Target, a DUF1805 domain-containing protein from Planctomycetia: MFREGIWILMDLNDFKKTCHQLERPLLVISGSKGCLTCGYLSMDSFERNGDAAAIVRGVNTYEEMLLALVQEVSSRAEALGVQVGMTGEAALKLLR

Starting antibody Fv, numbered sequentially along each chain: VH: EVTLKESGPALVKPTQTLTLTCTFSGFSLSLPEIGGGWIRQPPGKALEWLANIIHKDYKTYNPSLKNRLTISKDTSKNQVVLTMTNMDPVDTATYYCARVMAQSFDVWGQGTMVTVSS VL: DIQMTQSPSSLSASVGDRVTITCLASEDVGGDLAWYQQKPGKAPKLLIYAADNLQSGVPSRFSGSGSGTDYTLTISSLQPEDFATYYCQQTYGFKATFGGGTKVEIK

In silico complex, binder last:
């Protein structure tokens, strides 16, 4: 969370956050309805399993995931209102 | 329609501080998914990214120039401002502002030529 | 810092030719790559974002491909208005690096 920029993103206390450090961090933020993930994960897998998922790319932190624009949305996430082009923050609110 | 216009001095002396203003028309900088950025291009050379600002106040800078650059935005004036300290003749370039969307520069200003000389 | 190596630095081609331009990143950029066209005296214009997405208003003869470190811009049938300089750009971590450019000239 960025304190000096007088900039406040949503609180992630209600979400499970996973970071597995590879060459870059594999990042997942999960709500009760679905997840926001980084570019390590495949939308094809989420679709086959019926997951509500959205993918953002080019991110190294949870903060950057909230700032990035969603590039891919699973069918189940779309049914919850998640759309390509919204911020990761907006997508997570729908996946809470 | 979104348009961007750079404004600032055409001539700067070495060691002076350059301040450039980018004014957005036809779109609001208050939208969280929209950002502003600055890119320069020395005559006959490649594009060089300088800085981005997105959301309210999330800033990124070219690492090789970070200590000379400050970017800010004023949503009430729909402006993004770049300050670059300690100007040198090698900084002579056309300076562009651009809208940042989807982490790319989707709309560019026309550019402003800044010459740094005695 | 991520380095972008763009090749060729220049090429000559005729109207109707298929043209390919490549960019190599020093690190995996995860598809966070854009392509721009710039004509002399003009600002750059976005063609492709996120590796393979065509920007609105850009002719379908332009396409992007690639993943990881290797990316390609293709012009399927070169037109007179396509003679320009092309730049790739990575955007990983909300920071940008441009390639050195490829000048496409008439043969």
């Amino acid at each position: 969370m960025f304190r000096e920029g007088i900039w406040i993103l949503m609180d992630l206390n209600d979400f499970k956050k996973t970071c597995h450090q590879l060459e870059r961090p594999l990042l997942v933020i999960s709500g009760s309805k679905g997840c926001l993930t980084c570019g390590y994960l495949s939308m094809d897998s989420f679709e086959r399993n019926g997951d509500a998922a959205a993918i953002v790319r080019g991110v190294n932190t949870y903060e950057e995931m909230l700032l990035a624009l969603v590039q891919e949305v699973s069918s189940r996430a779309e049914a919850l209102g998640v759309q390509v082009g919204m911020t990761g923050e907006a997508a997570l609110k729908l996946l809470r | 329609e979104v348009t961007l216009k750079e404004s600032g001095p055409a001539l700067v002396k070495p060691t002076q501080t350059l301040t450039l203003t980018c004014t957005f028309s036809g779109f609001s900088l208050s939208l969280p998914e929209i950002g502003g950025g600055w890119i320069r291009q020395p005559p006959g050379k490649a594009l060089e990214w300088l800085a981005n600002i997105i959301h309210k106040d999330y800033k990124t800078y070219n690492p090789s120039l970070k200590n000379r650059l400050t970017i800010s935005k004023d949503t009430s004036k729909n402006q993004v401002v770049l300050t670059m300290t300690n100007m040198d003749p090698v900084d002579t370039a056309t300076y562009y502002c651009a809208r940042v969307m989807a982490q790319s520069f989707d709309v560019w200003g026309q550019g402003t030529m800044v010459t740094v000389s005695s | 810092d991520i380095q972008m190596t763009q090749s060729p630095s220049s090429l000559s081609a005729s109207v109707g030719d298929r043209v390919t331009i490549t960019c190599l990143a020093s690190e995996d950029v995860g598809g966070d790559l854009a392509w721009y066209q710039q004509k002399p005296g003009k600002a750059p214009k976005l063609l492709i974002y996120a590796a393979d997405n065509l920007q609105s208003g850009v002719p379908s003869r332009f396409s992007g491909s690639g993943s990881g470190t290797d990316y390609t811009l293709t012009i399927s049938s070169l037109q007179p208005e396509d003679f320009a300089t092309y730049y790739c750009q990575q955007t990983y971590g909300f920071k940008a690096t441009f390639g050195g450019g490829t000048k496409v000239e008439i043969k």

All structures and binding changes described here are computed predictions, not observations.

## Mutant 1

Heavy-chain A102 in CDR-H3 only grazes target L69. What does A102S do?

Result: It ranks about level with the start, which remains the current lead. Serine also just grazes L69, so its hydroxyl seems to add little.

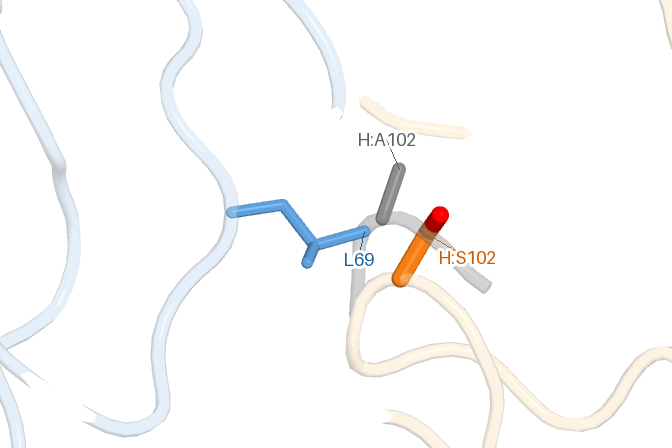
Heavy-chain A102S beside target L69, with the old side chain gray, the new one orange and target residues blue. In every panel, a dashed line is a polar contact in that particular model; the text goes by what most predictions agree on, which may be fewer bonds.

## Mutant 2

Heavy-chain Y58 in CDR-H2 lies against target E63, E64 and L67 and hydrogen-bonds to E64. How does Y58R fare?

Result: It ranks lower and is dropped. The arginine cannot be placed reliably. Its charge might suit the glutamates, but probably cannot make up for the ring's fit against this helix.

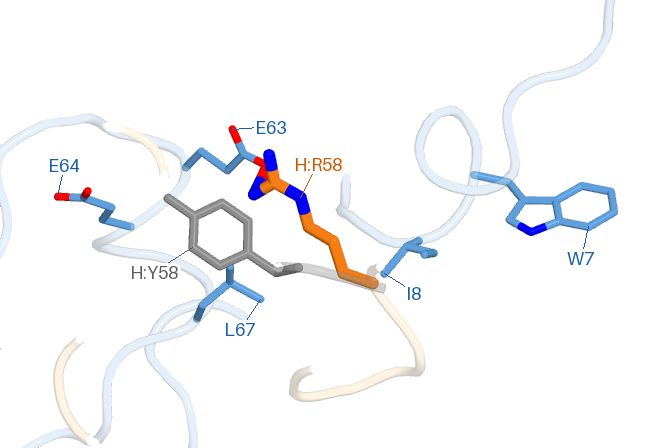
Heavy-chain Y58R with target W7, I8, E63, E64 and L67.

## Mutant 3

Heavy-chain K56 in CDR-H2 rests on target W7, while light-chain G30 in CDR-L1 skims target R24 and R57. What follows from K56H with G30D?

Result: The pair is predicted to bind better and becomes the current lead. H56 contacts target W7, I8, L9 and L67 and hydrogen-bonds to E89. D30 lies against R57 and forms a salt bridge with it. The broader packing, the charge pairing or both could be responsible.

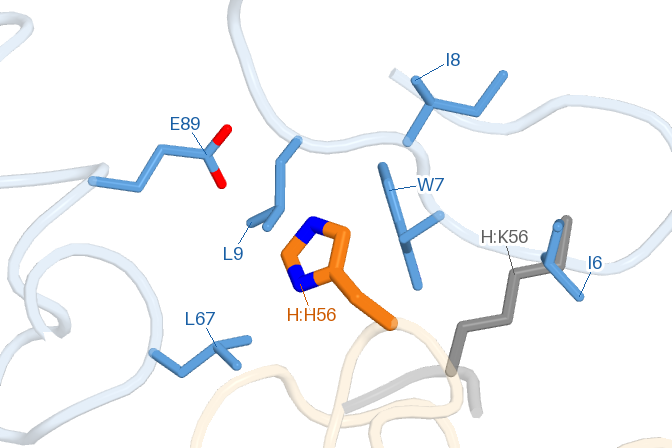
Heavy-chain K56H with target W7, I8, L9, L67 and E89.

## Mutant 4

Heavy-chain H55 in CDR-H2 touches and hydrogen-bonds to target W7. Light-chain F94 in CDR-L3 covers target E64, L67 and A68. How do H55L and F94S rank together?

Result: They rank far lower and are discarded. Neither new side chain has a dependable modelled position. Leucine cannot supply histidine's hydrogen bond, and serine lacks phenylalanine's nonpolar bulk, so either loss may matter.

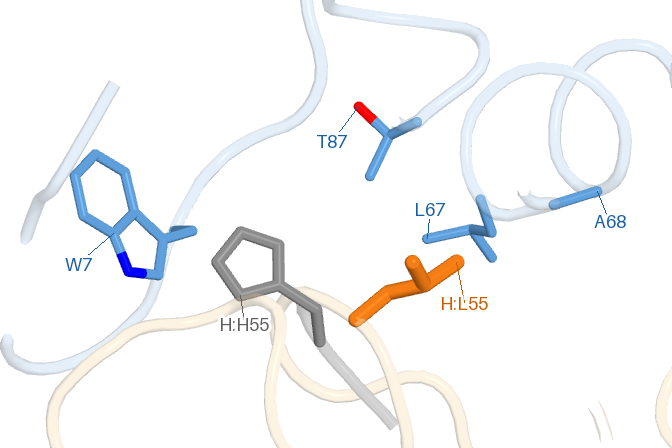
Heavy-chain H55L, overlaid on the earlier design's pose, with target W7, L67, A68 and T87.

## Mutant 5

In CDR-H2, heavy-chain I54 meets target L67, and heavy-chain Y58 spans target E63, E64 and L67, hydrogen-bonding to E64. What happens with I54N plus Y58L?

Result: The calculation strongly disfavors the pair, and the current lead stands. The new contacts are uncertain. Less nonpolar cover for L67 and loss of tyrosine's hydroxyl are plausible causes that this mutant cannot separate.

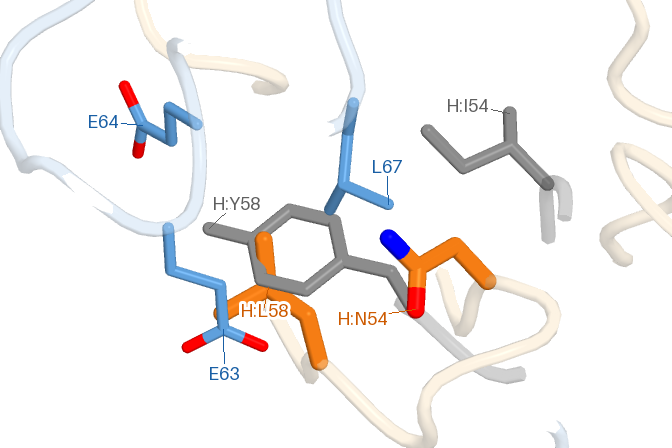
Heavy-chain I54N and Y58L with target E63, E64 and L67.

## Mutant 6

Heavy-chain I54 sits against target L67. What does the single replacement I54Y do?

Result: It ranks higher and is carried forward. Tyrosine touches the same L67. A ring may fit there better, although the contacts alone do not explain the gain.

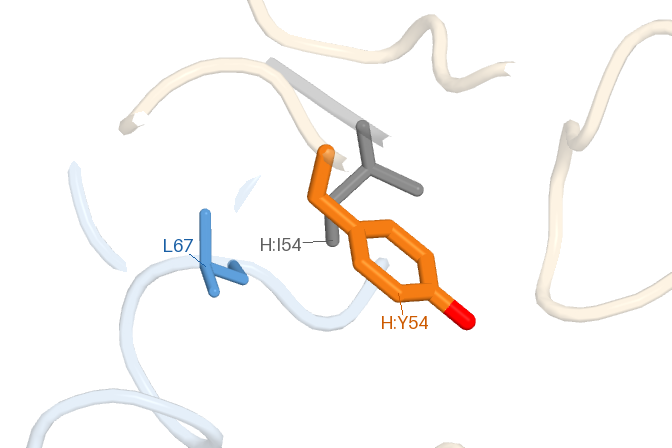
Heavy-chain I54Y beside target L67.

## Mutant 7

Light-chain Y92 in CDR-L3 leans on target R24 and G58. What is the effect of removing its hydroxyl with Y92F?

Result: The ranking hardly moves, so tyrosine stays. Phenylalanine keeps both contacts and adds target N60. Elsewhere, heavy-chain H56 gains a hydrogen bond to the target I8 backbone, while heavy-chain Y54 loses its packing against target L67. The hydroxyl appears dispensable in this design.

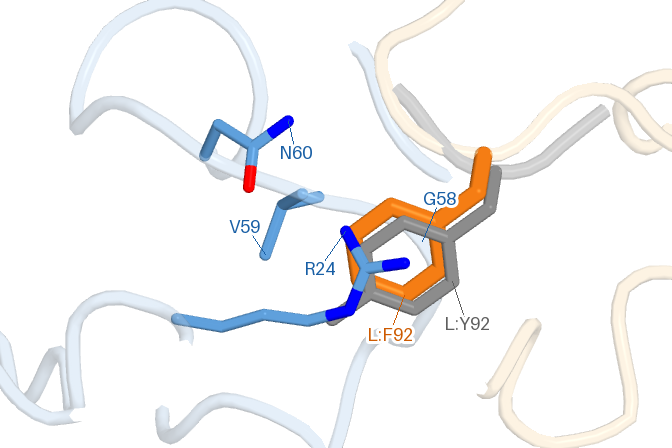
Light-chain Y92F with target R24, G58, V59 and N60.

## Mutant 8

Light-chain D32 in CDR-L1 makes only glancing contact with target R57 and G58. How does D32V compare?

Result: This mutant is predicted to bind far better and becomes the current lead. Valine packs against R57, and new hydrogen bonds link heavy-chain Q103 to the R57 backbone, light-chain D30 to the G58 backbone, and light-chain Y92 to target N60. Shielding a poorly paired charge from water is costly, so valine may remove that penalty and let its neighbors settle onto the target loop.

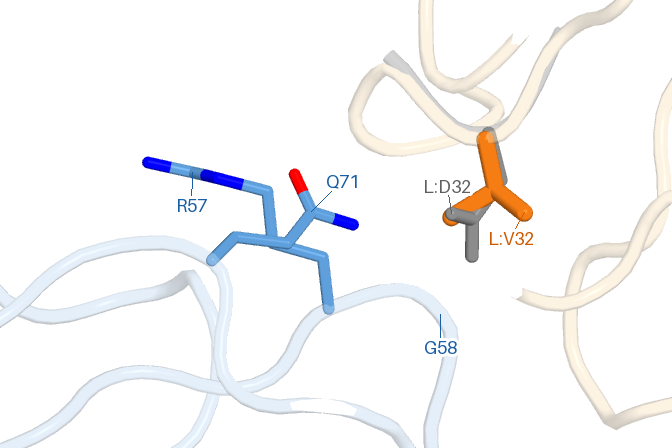
Light-chain D32V with target R57, G58 and Q71.

## Mutant 9

Heavy-chain A102 still scarcely reaches target L69. What comes of A102N?

Result: It ranks about the same and is not kept. Asparagine's contact with L69 is equally faint, suggesting that, like serine, it finds no polar partner.

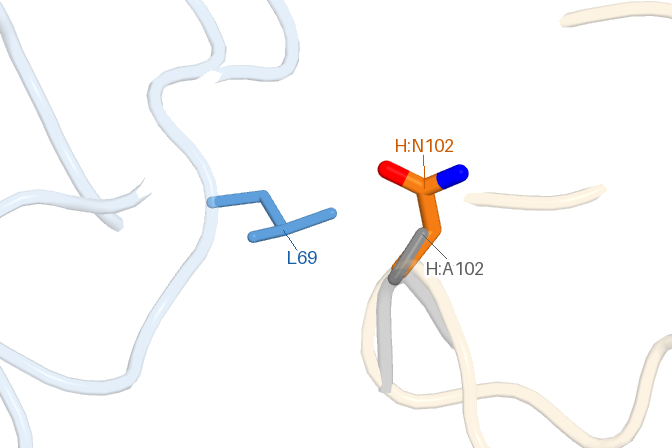
Heavy-chain A102N beside target L69.

## Mutant 10

Light-chain F94 rests against target E64, L67 and A68. Where does F94K rank?

Result: It ranks far worse, so phenylalanine stays. Lysine touches E64 and L67 but misses A68 and forms no salt bridge. Heavy-chain Y58 loses its packing and hydrogen bond with E64, though light-chain Y92 gains a hydrogen bond to target R24 and contact with V59. The phenylalanine ring probably both fills this patch and supports Y58's fit.

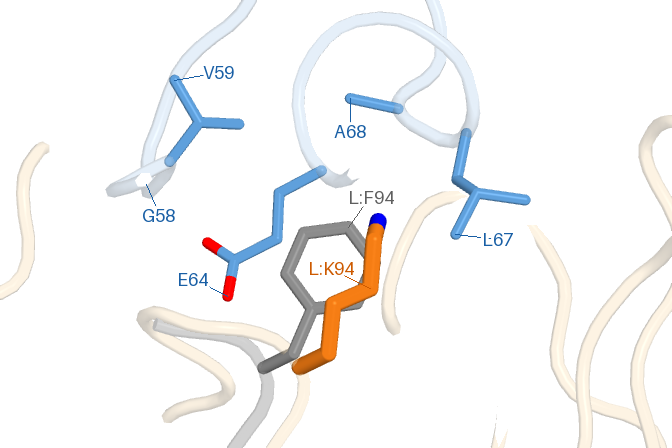
Light-chain F94K with target G58, V59, E64, L67 and A68.

## Mutant 11

In CDR-H3, heavy-chain M101 brushes target L69, and heavy-chain Q103 hydrogen-bonds to the target R57 backbone. What do M101Y and Q103R do together?

Result: Predicted binding is essentially unchanged, and neither is adopted. Y101 packs against L69, and R103 hydrogen-bonds to the backbone of target R57 and G58. Heavy-chain H56 also gains contact with target I8, and light-chain Y92 a hydrogen bond to target R24. Why these additions bring no benefit is unclear.

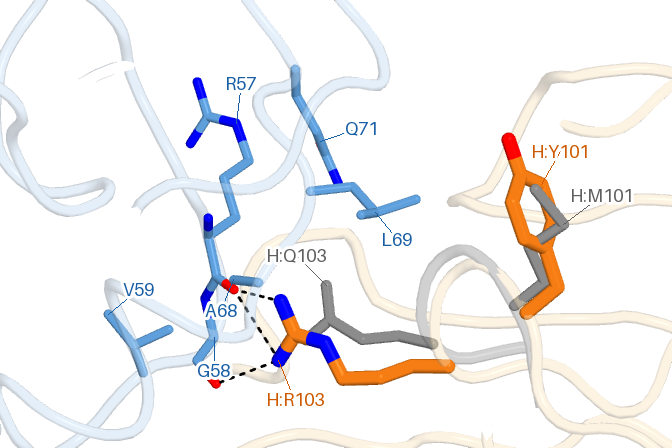
Heavy-chain M101Y and Q103R with target R57, G58, A68 and L69.

## Mutant 12

Light-chain Y92 contacts target R24, G58 and N60, hydrogen-bonding to N60, while light-chain F94 covers target E64, L67 and A68. How does Y92S with F94R fare?

Result: The combination is strongly disfavored by the calculation and set aside. No trustworthy placement emerges for either residue. Removing both rings likely strips much of the packing from CDR-L3, though each replacement's share is unknown.

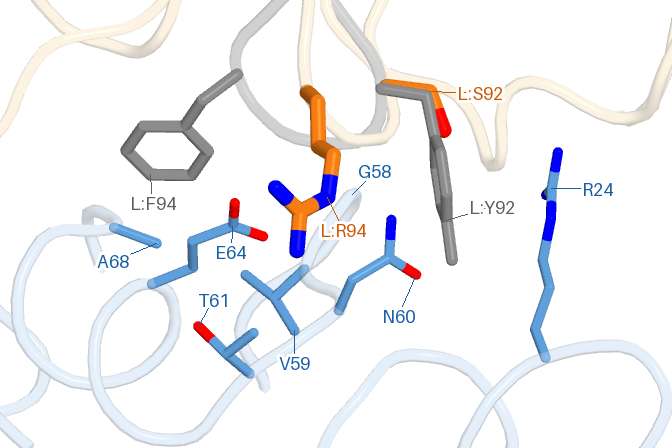
Light-chain Y92S and F94R, overlaid on the earlier design's pose, with target R24, G58, N60, E64 and A68.

## Mutant 13

Heavy-chain E33 in CDR-H1 touches target L69, and light-chain G93 in CDR-L3 shares a backbone-to-backbone hydrogen bond with target G58. What about E33D with G93T?

Result: This mutant ranks below the current lead and is dropped. D33 shifts to target T87, while T93 keeps the backbone bond and meets target N60. Heavy-chain A102 gains packing with target A68 and L69, and heavy-chain Q103 with A68, but heavy-chain Y58 loses packing with target E64. Either replacement may nudge the antibody into a less suitable fit.

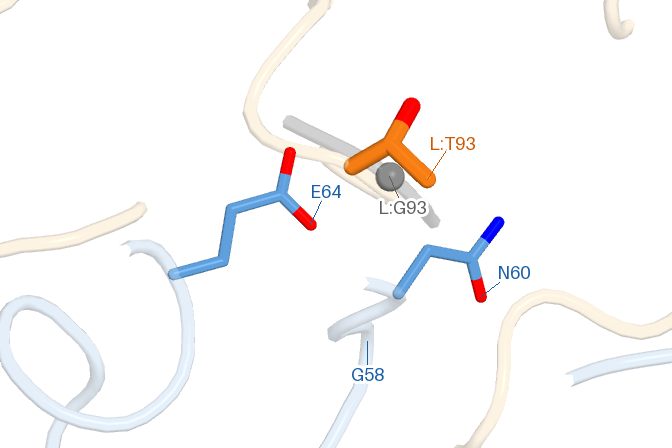
Light-chain G93T with target G58, N60 and E64.

## Mutant 14

Heavy-chain M101 has only marginal contact with target L69. What does M101Y do alone?

Result: The calculation shows no clear preference, so methionine stays. Tyrosine again lies against L69, suggesting that extra packing there is worth little.

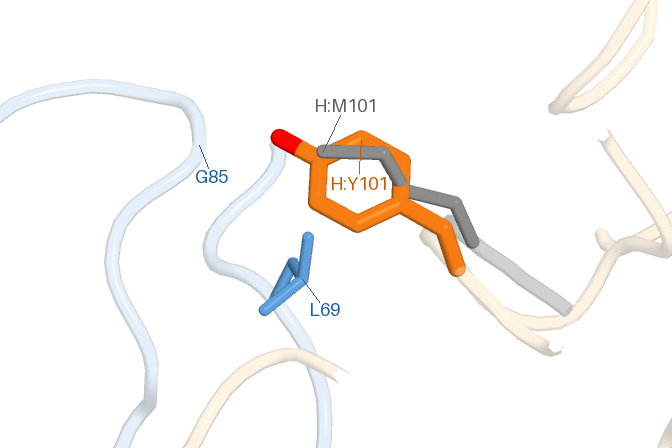
Heavy-chain M101Y with target L69 and G85.

## Mutant 15

In the current lead, heavy-chain Y54 only just reaches target L67. How does Y54F compare?

Result: The two rank about equally, and tyrosine is retained. Phenylalanine rests more fully on L67. The earlier gain over isoleucine therefore probably owes more to the ring than to the hydroxyl.

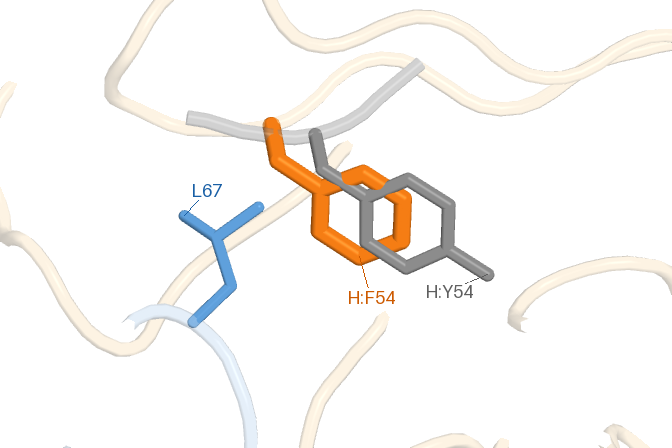
Heavy-chain Y54F beside target L67.

## Mutant 16

Heavy-chain E33 contacts target L69, and heavy-chain H56 now packs only against target W7. What follows from E33Q with H56I?

Result: The pair ranks about level with the current lead and is not kept. Q33 moves to target T87, and I56 spreads over target W7, I8, L9 and L67. Heavy-chain S30 gains a backbone hydrogen bond to W7, while heavy-chain P32 and A102 pack against W7 and L69, respectively. Isoleucine may suit this nonpolar patch as well as histidine does, unless the replacements offset each other.

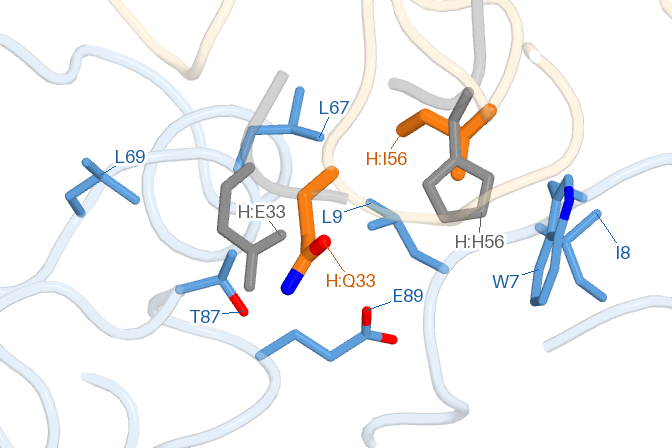
Heavy-chain E33Q and H56I with target W7, I8, L9, L67, L69 and T87.

## What the predictions favor

The best design overall is mutant 8, which is predicted to bind far better than the start. It carries heavy-chain I54Y and K56H with light-chain G30D and D32V.

Its sequence: VH: EVTLKESGPALVKPTQTLTLTCTFSGFSLSLPEIGGGWIRQPPGKALEWLANIYHHDYKTYNPSLKNRLTISKDTSKNQVVLTMTNMDPVDTATYYCARVMAQSFDVWGQGTMVTVSS VL: DIQMTQSPSSLSASVGDRVTITCLASEDVDGVLAWYQQKPGKAPKLLIYAADNLQSGVPSRFSGSGSGTDYTLTISSLQPEDFATYYCQQTYGFKATFGGGTKVEIK

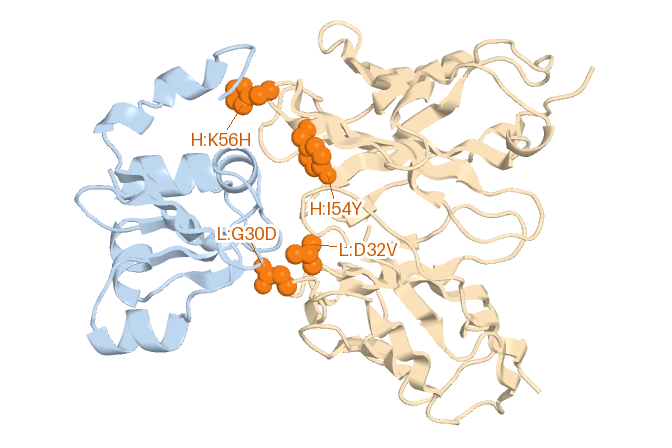
The final complex, with the target pale blue, the antibody pale orange and side chains that differ from the start as orange spheres.

Against the target surface formed by E63, E64, L67 and A68, the predictions favor aromatic rings: phenylalanine at light-chain 94, tyrosine at heavy-chain 58, and either at heavy-chain 54. Target W7 is met by histidines at heavy-chain 55 and 56, with isoleucine a possible alternative at 56, although neither position is varied alone.

At the target loop from R57 to N60, they strongly favor nonpolar valine over aspartate at light-chain 32. Aspartate appears better placed at light-chain 30, where it pairs with R57, though its gain comes jointly with heavy-chain K56H. Either tyrosine or phenylalanine serves at light-chain 92. The best design also keeps the backbone bond from light-chain G93 to target G58, and holds target R24 through a salt bridge from light-chain E27 and a backbone hydrogen bond from light-chain D28.

The predictions argue against trading the rings at heavy-chain 58 or light-chain 94 for positive charges, despite the nearby target glutamates. They also disfavor the paired replacements that remove either ring, and heavy-chain E33D combined with light-chain G93T. The replacements tried at heavy-chain 101 to 103 offer no clear advantage, even when they add contacts.